Mutations in a nanobody against the small subunit of 3-isopropylmalate dehydratase

The binder covers a polar surface on the small subunit of 3-isopropylmalate dehydratase, formed by an acidic loop, neighbouring helices and a strand near the N terminus. None of these binders has been made or assayed, and all structures and binding effects are computed.

Target sequence: MNFKGNVWKFGDDVSTDAIIPGKYKFDTLDMDKLARHTMEGIDPNFYDKIEEGDLIVSGKNFGCGSSREQAPLVIKHSGISCVLAEGFSRIFYRNSINVGLPILEVPGISDKVEEGDNLSVDIEEGKIVNLTKDEEYKAEPLPDSMLEVLLSGGLSNYIKKHGGFEWDTK

Starting nanobody: DVQLVESGGGVVQPGGSLRLSCVASGYTISNLVMGWYRQAPGKEREKVAHIRTNGDTYYADSAKGRFTISRDESKNTVYLQMNSLRPEDTAAYYCRAHRYSSSNYYWGQGTLVTVSS

The two are predicted to dock like this:
């Protein structure tokens, strides 16, 4: 699972309200419409500017605040390929894996990468190549079980593929 | 590999119009992010517009209201309709395709647009 795209950079403590303002929550979600408001709490033009495959780079505590699954979902449906951060809130990290949004923890990434840099990311190896600066970075690898969930496109797809959560009878 | 061939450039008067075409081969454009970029003499290349795989469009501030990006999937072609052209629009115009699934970028060779009285 490899991605290449332009970096959109944010700071520390990017909350779930910054990712998707609370006023957009609905009982029945049209994800294509909701994803157009991704990151609207910080940059109201974010969705318009990004392309499928672009990346978010952020600092510490990304996804802090409420435990809403809508936050990683709108990032995924906006076309962002993955989020690279110095750290994630624990619940956002779990929810991202479960909805199939690729994430990697990358120590010191905020000091190494600038907005507009072009990155190549190998999720499986935790390898990041900065094509703009000709540098390489190493992410904390995902545990094998979480990687399998991501490669399936999220927890629901993983469960379908394996005939159940805990065992494979095929 | 995706190959891109631009056409439709030329010399026009201020206030005139041109339609640029970019014919893609080797891949279906409905699965690509297609974009137009330009580079004026002595300037860096800049994005003018893009169209995402779902059809959503983006325009740089310099292009909003004057330029329209569109695509014709039956001809595997993306267009840039340029209206109300100004001398500052003079540049080489490049088509770019971005294949998200393979993380590849593809560029055309460019087509020259000159706006002069």
């Amino acid at each position: 699972m490899n991605f290449k795209g332009n970096v959109w950079k944010f700071g520390d403590d990017v909350s779930t309200d910054a990712i998707i303002p609370g006023k957009y929550k609905f009982d029945t979600l049209d994800m294509d419409k909701l994803a157009r408001h991704t990151m609207e709490g910080i940059d109201p033009n974010f969705y318009d500017k990004i392309e499928e495959g672009d990346l978010i780079v952020s600092g510490k505590n990304f996804g802090c605040g409420s435990s809403r699954e809508q936050a990683p979902l709108v990032i995924k449906h906006s076309g962002i390929s993955c989020v690279l951060a110095e750290g994630f809130s624990r619940i956002f990290y779990r929810n991202s894996i479960n909805v199939g949004l690729p994430i990697l923890e990358v120590p010191g990434i905020s000091d190494k990468v600038e907005e507009g840099d072009n990155l190549s990311v190998d999720i499986e190896e935790g390898k990041i190549v900065n094509l703009t600066k000709d540098e390489e970075y190493k992410a904390e690898p995902l545990p094998d079980s979480m990687l399998e969930v991501l490669l399936s496109g999220g927890l629901s797809n993983y469960i379908k593929k394996h005939g159940g959560f805990e065992w494979d009878t095929k | 590999d995706v190959q891109l061939v631009e056409s439709g450039g030329g010399v026009v008067q201020p206030g005139g119009s041109l339609r640029l075409s970019c014919v893609a081969s080797g891949y279906t454009i409905s699965n690509l992010v297609m974009g137009w970029y330009r580079q004026a003499p002595g300037k860096e290349r800049e994005k003018v517009a893009h169209i995402r795989t779902n059809g959503d469009t983006y325009y740089a501030d310099s292009a909003k209201g004057r330029f329209t990006i569109s695509r014709d999937e039956s001809k595997n072609t993306v267009y840039l309709q340029m209206n109300s052209l100004r001398p500052e629009d003079t540049a080489a115009y490049y088509c770019r395709a971005h294949r998200y699934s393979s993380s590849n970028y593809y560029w055309g060779q460019g087509t020259l647009v000159t706006v002069s009285s």

Residues are numbered sequentially along each chain, without an antibody numbering scheme. In the starting complex, the target's loop residues E51 and E52 meet side chains from all three CDRs and the framework. CDR2 also covers the target's helical residues R36, Y47, D48 and K49, while CDR3 reaches target K4. All mutations are in the binder. Each design is made from, and compared with, the template, meaning the best design up to that point.

Design 1. Relative to the template, Y58→Q with H98→Q is computed to be strongly negative for binding. In CDR2, Y58 rests against target D48 and K49. In CDR3, H98 hydrogen-bonds to the target's E51 and to its backbone at K4 and E52. With both rings replaced by flexible amides, the binder cannot be placed reliably, and the two effects cannot be separated. The template is kept.

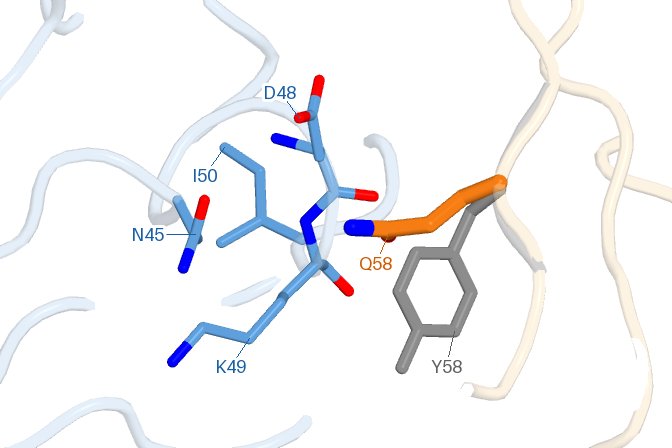
Y58→Q overlaid on the template's pose near target D48 and K49, with the old side chain gray, the new one orange and target residues blue. These views use one predicted model apiece and draw its polar contacts as dashes; the text goes by what most predictions agree on, which may be fewer bonds.

Design 2. The binder with D56→M and Y58→R is predicted to underperform the template by a wide margin. D56, in CDR2, forms a salt bridge with target R36 and a hydrogen bond with target Y47. Methionine cannot form that bridge, and arginine at 58 would bring positive charge close to target K49. Either could explain why no dependable complex emerges, and neither is retained.

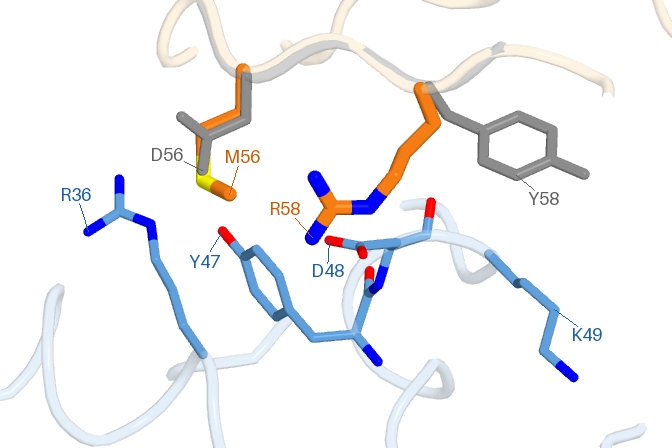
D56→M and Y58→R overlaid on the template's pose, with target R36, Y47, D48 and K49.

Design 3. Following R96→G, the modelled complex is much less stable. R96, at the base of CDR3, forms a salt bridge with target E51. Glycine removes both the charge and the side chain, which probably explains why the binder's position becomes uncertain. R96 stays.

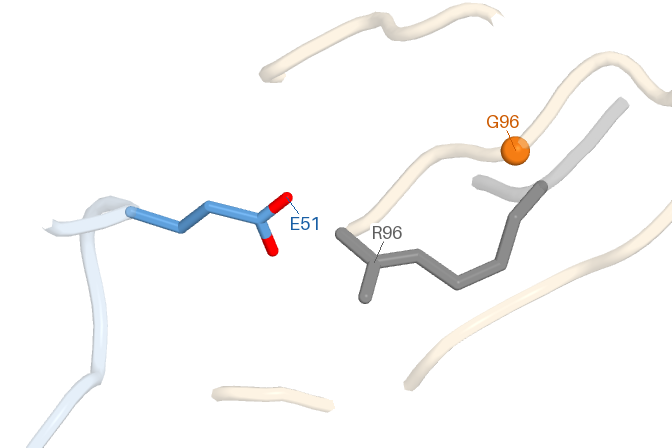
R96→G beside target E51.

Design 4. For the H50→S variant, the interface is predicted to bind far worse. The ring of H50, at the start of CDR2, lies against target E51. Serine is probably too small to fill that space, and the variant has no well-defined binding mode. The template is unchanged.

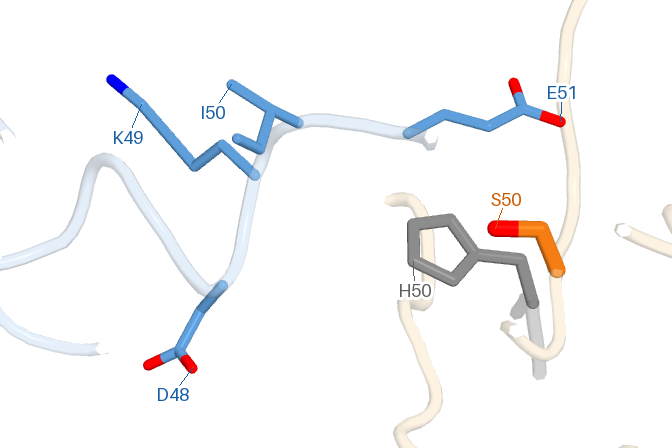
H50→S with target D48, K49, I50 and E51.

Design 5. Predicted engagement of the target by the Y58→F variant is essentially unchanged. Phenylalanine lies against target D48 and K49 as tyrosine does, which suggests that the ring supplies the contact and the hydroxyl adds little. With no gain from the exchange, the template keeps Y58.

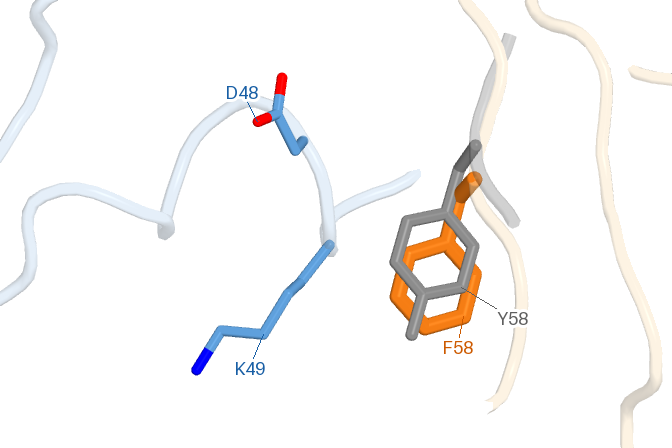
Y58→F beside target D48 and K49.

Design 6. R99→D is expected to improve binding. Neither side chain at this CDR3 position makes a lasting contact with the target. Elsewhere, binder D56 gains packing against target Y47, while binder V33 loses touch with target E52 and binder Y100 with target F3 and G53. These shifts do not clearly explain the gain, so the charge reversal presumably acts indirectly. This design becomes the template.

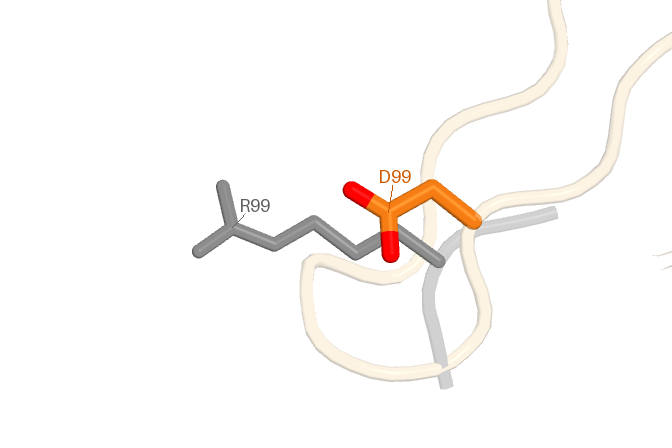
R99→D, with no target residue near enough to be drawn.

Design 7. Computed against the new template, R52→N with D56→W is strongly negative for binding. R52, in CDR2, forms a salt bridge with target E52, lies against that residue and target Y47, and hydrogen-bonds to the target backbone at Y47 and S78. Asparagine lacks its reach and charge, while tryptophan gives up the bridge from D56 to target R36. No reliable complex is found, either loss could be responsible, and both mutations are dropped.

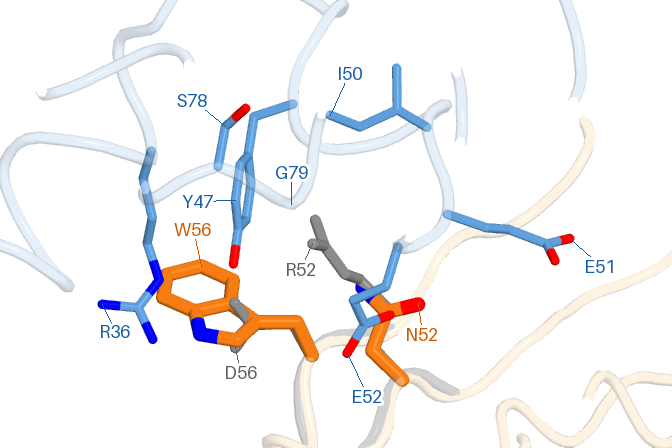
R52→N and D56→W overlaid on the template's pose, with target residues including R36, Y47, E52 and S78.

Design 8. The binder with Y105→L is predicted to fall far short of the template. Y105, late in CDR3, only grazes target N118 in the template, and leucine makes no consistent contact. So small a change in contacts does not explain the loss, although the tyrosine may help to hold CDR3 in shape. Y105 is retained.

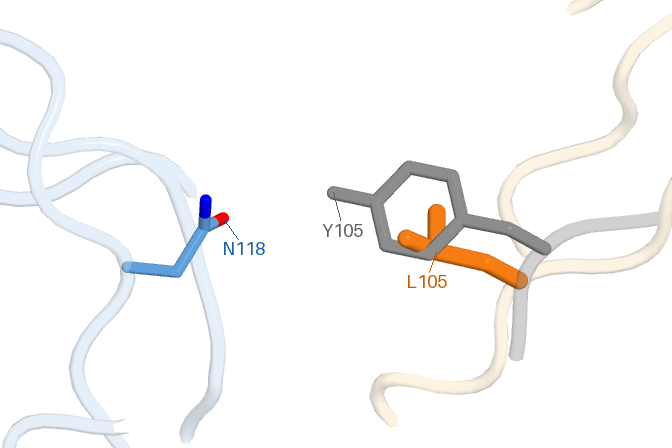
Y105→L near target N118.

Design 9. Following R52→Q, the computed complex is far less stable. Glutamine can donate hydrogen bonds, but it cannot form a salt bridge with target E52 and is probably too short to bond to the target backbone at both Y47 and S78. The binder has no settled placement, so replacing R52 is damaging even with D56 intact. The arginine stays.

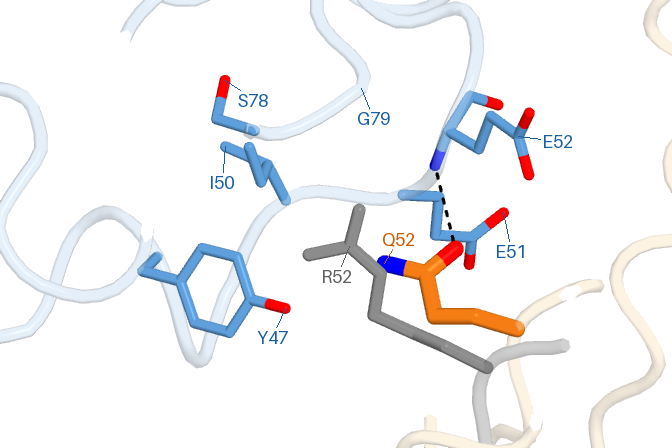
R52→Q with target residues including Y47, E52 and S78.

Design 10. The interface of the R96→Q variant is predicted to bind much worse. Unlike glycine in design 3, glutamine preserves a sizeable polar side chain, yet the binder again cannot be positioned with confidence. Both variants lack the salt bridge to target E51, which points to arginine's charge and reach as the requirement. The template stands.

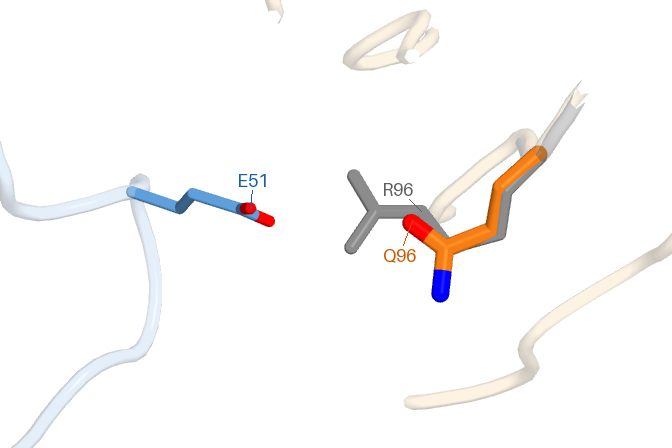
R96→Q overlaid on the template's pose beside target E51.

Design 11. Modelled engagement of the target by the variant carrying R52→N and Y58→K wanes sharply. It gives up the arginine's bonds around target Y47, E52 and S78, along with the ring that covers target D48 and K49, and yields no trustworthy complex. Given design 9, losing R52 may be enough, so little can be inferred about lysine at 58. Neither mutation is kept.

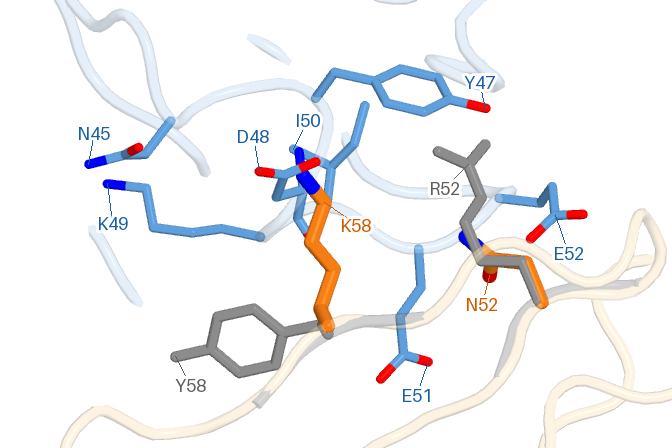
R52→N and Y58→K overlaid on the template's pose, with target residues including Y47, D48, K49 and E52.

Design 12. Y100→V with S101→R, both in CDR3, is expected to improve binding. Valine keeps the contact that tyrosine makes with target E52, so an aromatic ring appears unnecessary there. Position 101 has no persistent target contact as either serine or arginine. The contacts do not account for the gain, and neither mutation can be credited alone. Both enter the template.

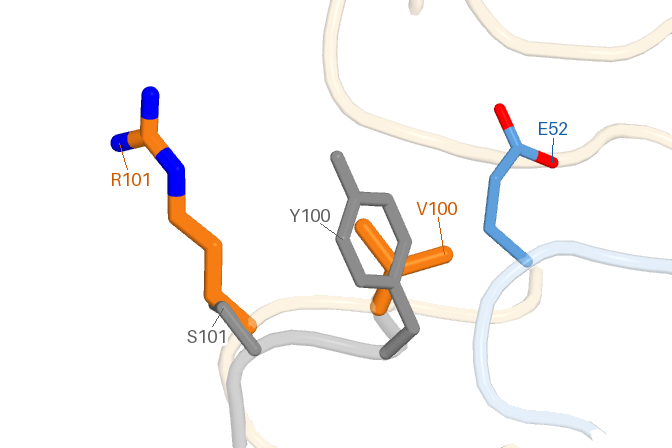
Y100→V and S101→R, with target E52.

Design 13. N54→Q with Y105→F is computed to be strongly negative for binding relative to this template. N54, in CDR2, hydrogen-bonds to target Y47, and an extra methylene could put the amide out of register. Y105 only brushes target G5 and N118, but its replacement is also costly in design 8. The variant's placement is unresolved, and either mutation could be the cause. Both are discarded.

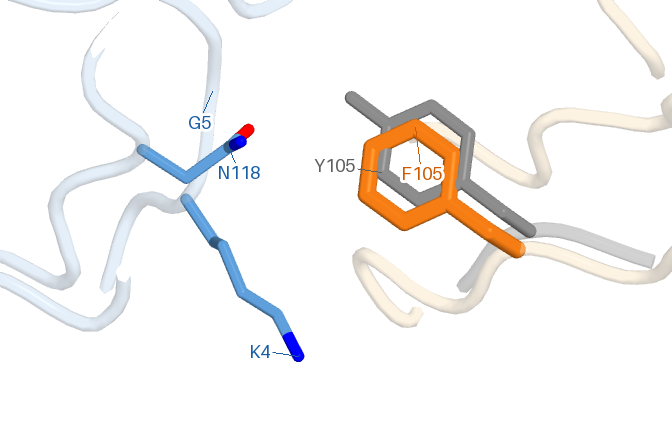
Y105→F with target K4, G5 and N118.

Design 14. The binder with T53→N is predicted to perform far below the template. T53, in CDR2, fits against target E52 and hydrogen-bonds to it through both backbone and side chain. Asparagine loses both bonds and makes only a glancing contact. Threonine's short side chain probably puts its hydroxyl where the glutamate can engage it and the backbone together. T53 remains.

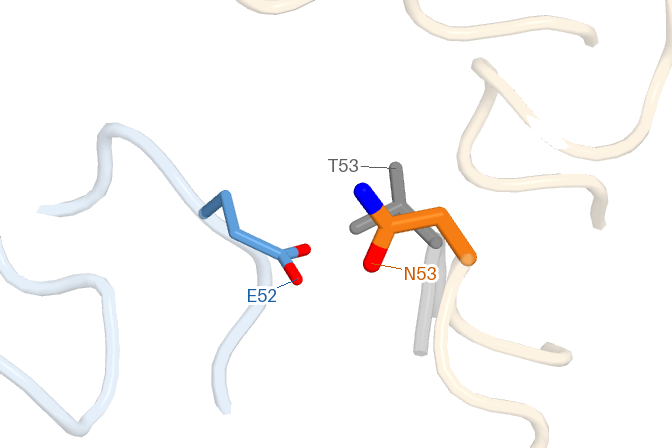
T53→N beside target E52.

Design 15. Following V100→R, the predicted complex is much less stable. Valine sits against target E52, and although arginine might seem a natural partner for glutamate, the variant has no convincing binding mode. Since tyrosine and valine are both accommodated, the likely problem is added charge in a region that already holds binder R52 and target K4. V100 is kept.

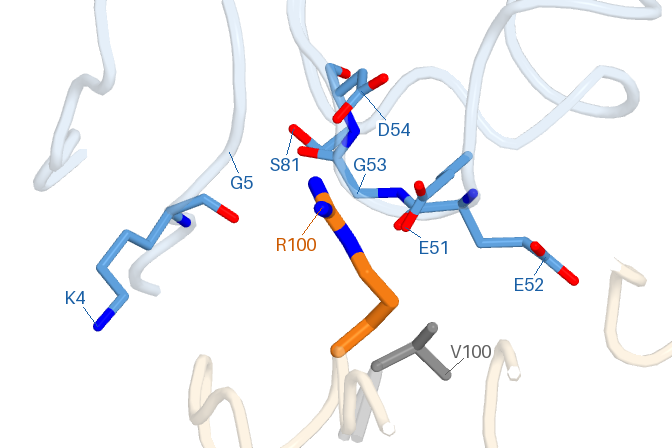
V100→R overlaid on the template's pose, with target residues including K4, E51, E52 and D54.

Design 16. For the Y58→R variant, the modelled interface binds far worse. The ring against target D48 and K49 is gone, and the binder's position is again uncertain. With phenylalanine tolerated, the site appears to prefer a flat, neutral surface to a cation beside target K49. This mutation could by itself account for design 2, leaving the effect of D56→M unknown. The template is unchanged.

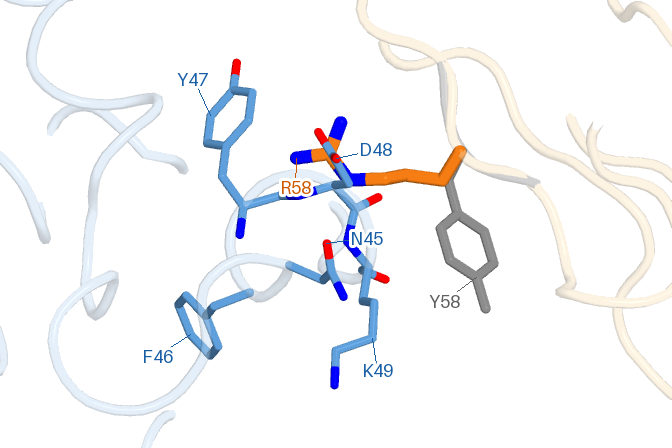
Y58→R overlaid on the template's pose, with target residues including Y47, D48 and K49.

Design 17. Predicted engagement of the target by the S103→G variant intensifies. S103, in CDR3, lies against target K4 and bonds to it through the binder backbone, whereas glycine makes only marginal contact. In exchange, binder N104 gains a hydrogen bond to target K4, and binder H50 gains packing against target K49. Glycine's backbone freedom may let the loop settle more favorably. This design becomes the template.

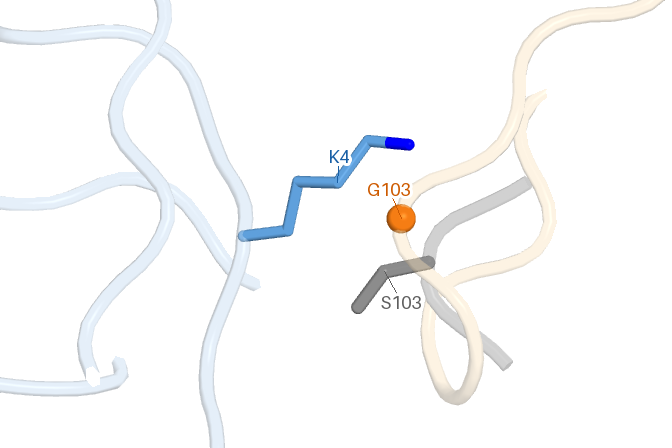
S103→G beside target K4.

Design 18. T53→H with S102→Y is expected to weaken binding greatly. Histidine keeps a hydrogen bond and packing with target E52 but loses the bond made by the binder backbone. Position 102, in CDR3, only skims target K4 as either serine or tyrosine. The missing backbone bond echoes design 14 and is a plausible cause, although a cost from Y102 cannot be excluded. Neither mutation is adopted.

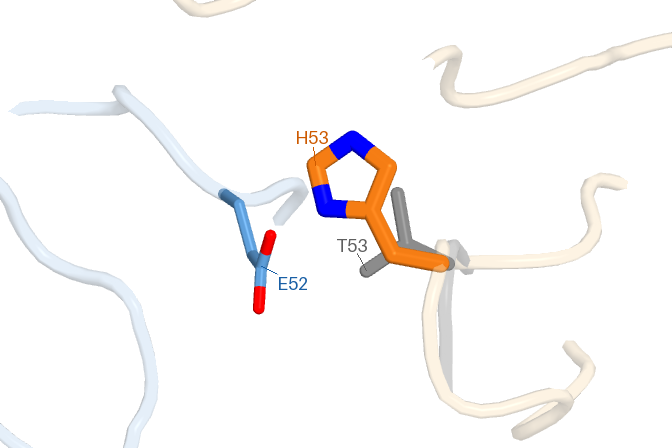
T53→H beside target E52.

The best design overall is design 17, which carries R99→D, Y100→V, S101→R and S103→G, all in CDR3. Its interface is modelled with confidence, and it is predicted to bind far better than the starting nanobody.

Final nanobody: DVQLVESGGGVVQPGGSLRLSCVASGYTISNLVMGWYRQAPGKEREKVAHIRTNGDTYYADSAKGRFTISRDESKNTVYLQMNSLRPEDTAAYYCRAHDVRSGNYYWGQGTLVTVSS

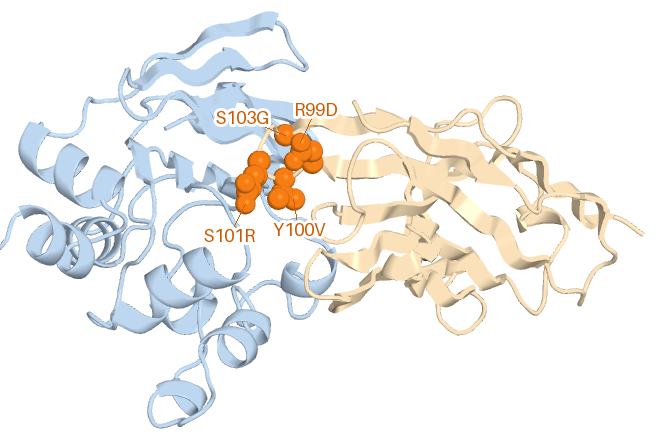
The final complex, with the target pale blue, the binder pale orange and side chains that differ from the start as orange spheres.

The predictions favor a binder built around the target's two loop glutamates. Target E51 is best served by arginine at binder position 96 and a histidine ring at 50, which in the final complex also bonds to the target backbone at D48 and I50. Binder V33, H98 and framework K47 add packing, a hydrogen bond and a second salt bridge to target E51, though none is varied alone. Target E52 calls for arginine at 52, threonine at 53 with both of its hydrogen bonds, and an uncharged side chain such as valine at 100.

On the helical side, the predictions favor tyrosine or phenylalanine at binder position 58, against target D48 and K49. Binder N54 and D56 supply polar bonds to target Y47, and D56 pairs with target R36, but their individual importance is unresolved. In CDR3, the favored residues are aspartate at 99, valine and arginine together at 100 and 101, glycine at 103 next to the N104 that bonds to target K4, and tyrosine at 105 despite its sparse contacts. The changes to avoid are neutralizing R52 or R96, shrinking H50, disturbing the bonds of T53, putting leucine at 105, and adding arginine at 58 or 100, even though acidic target residues lie close to both.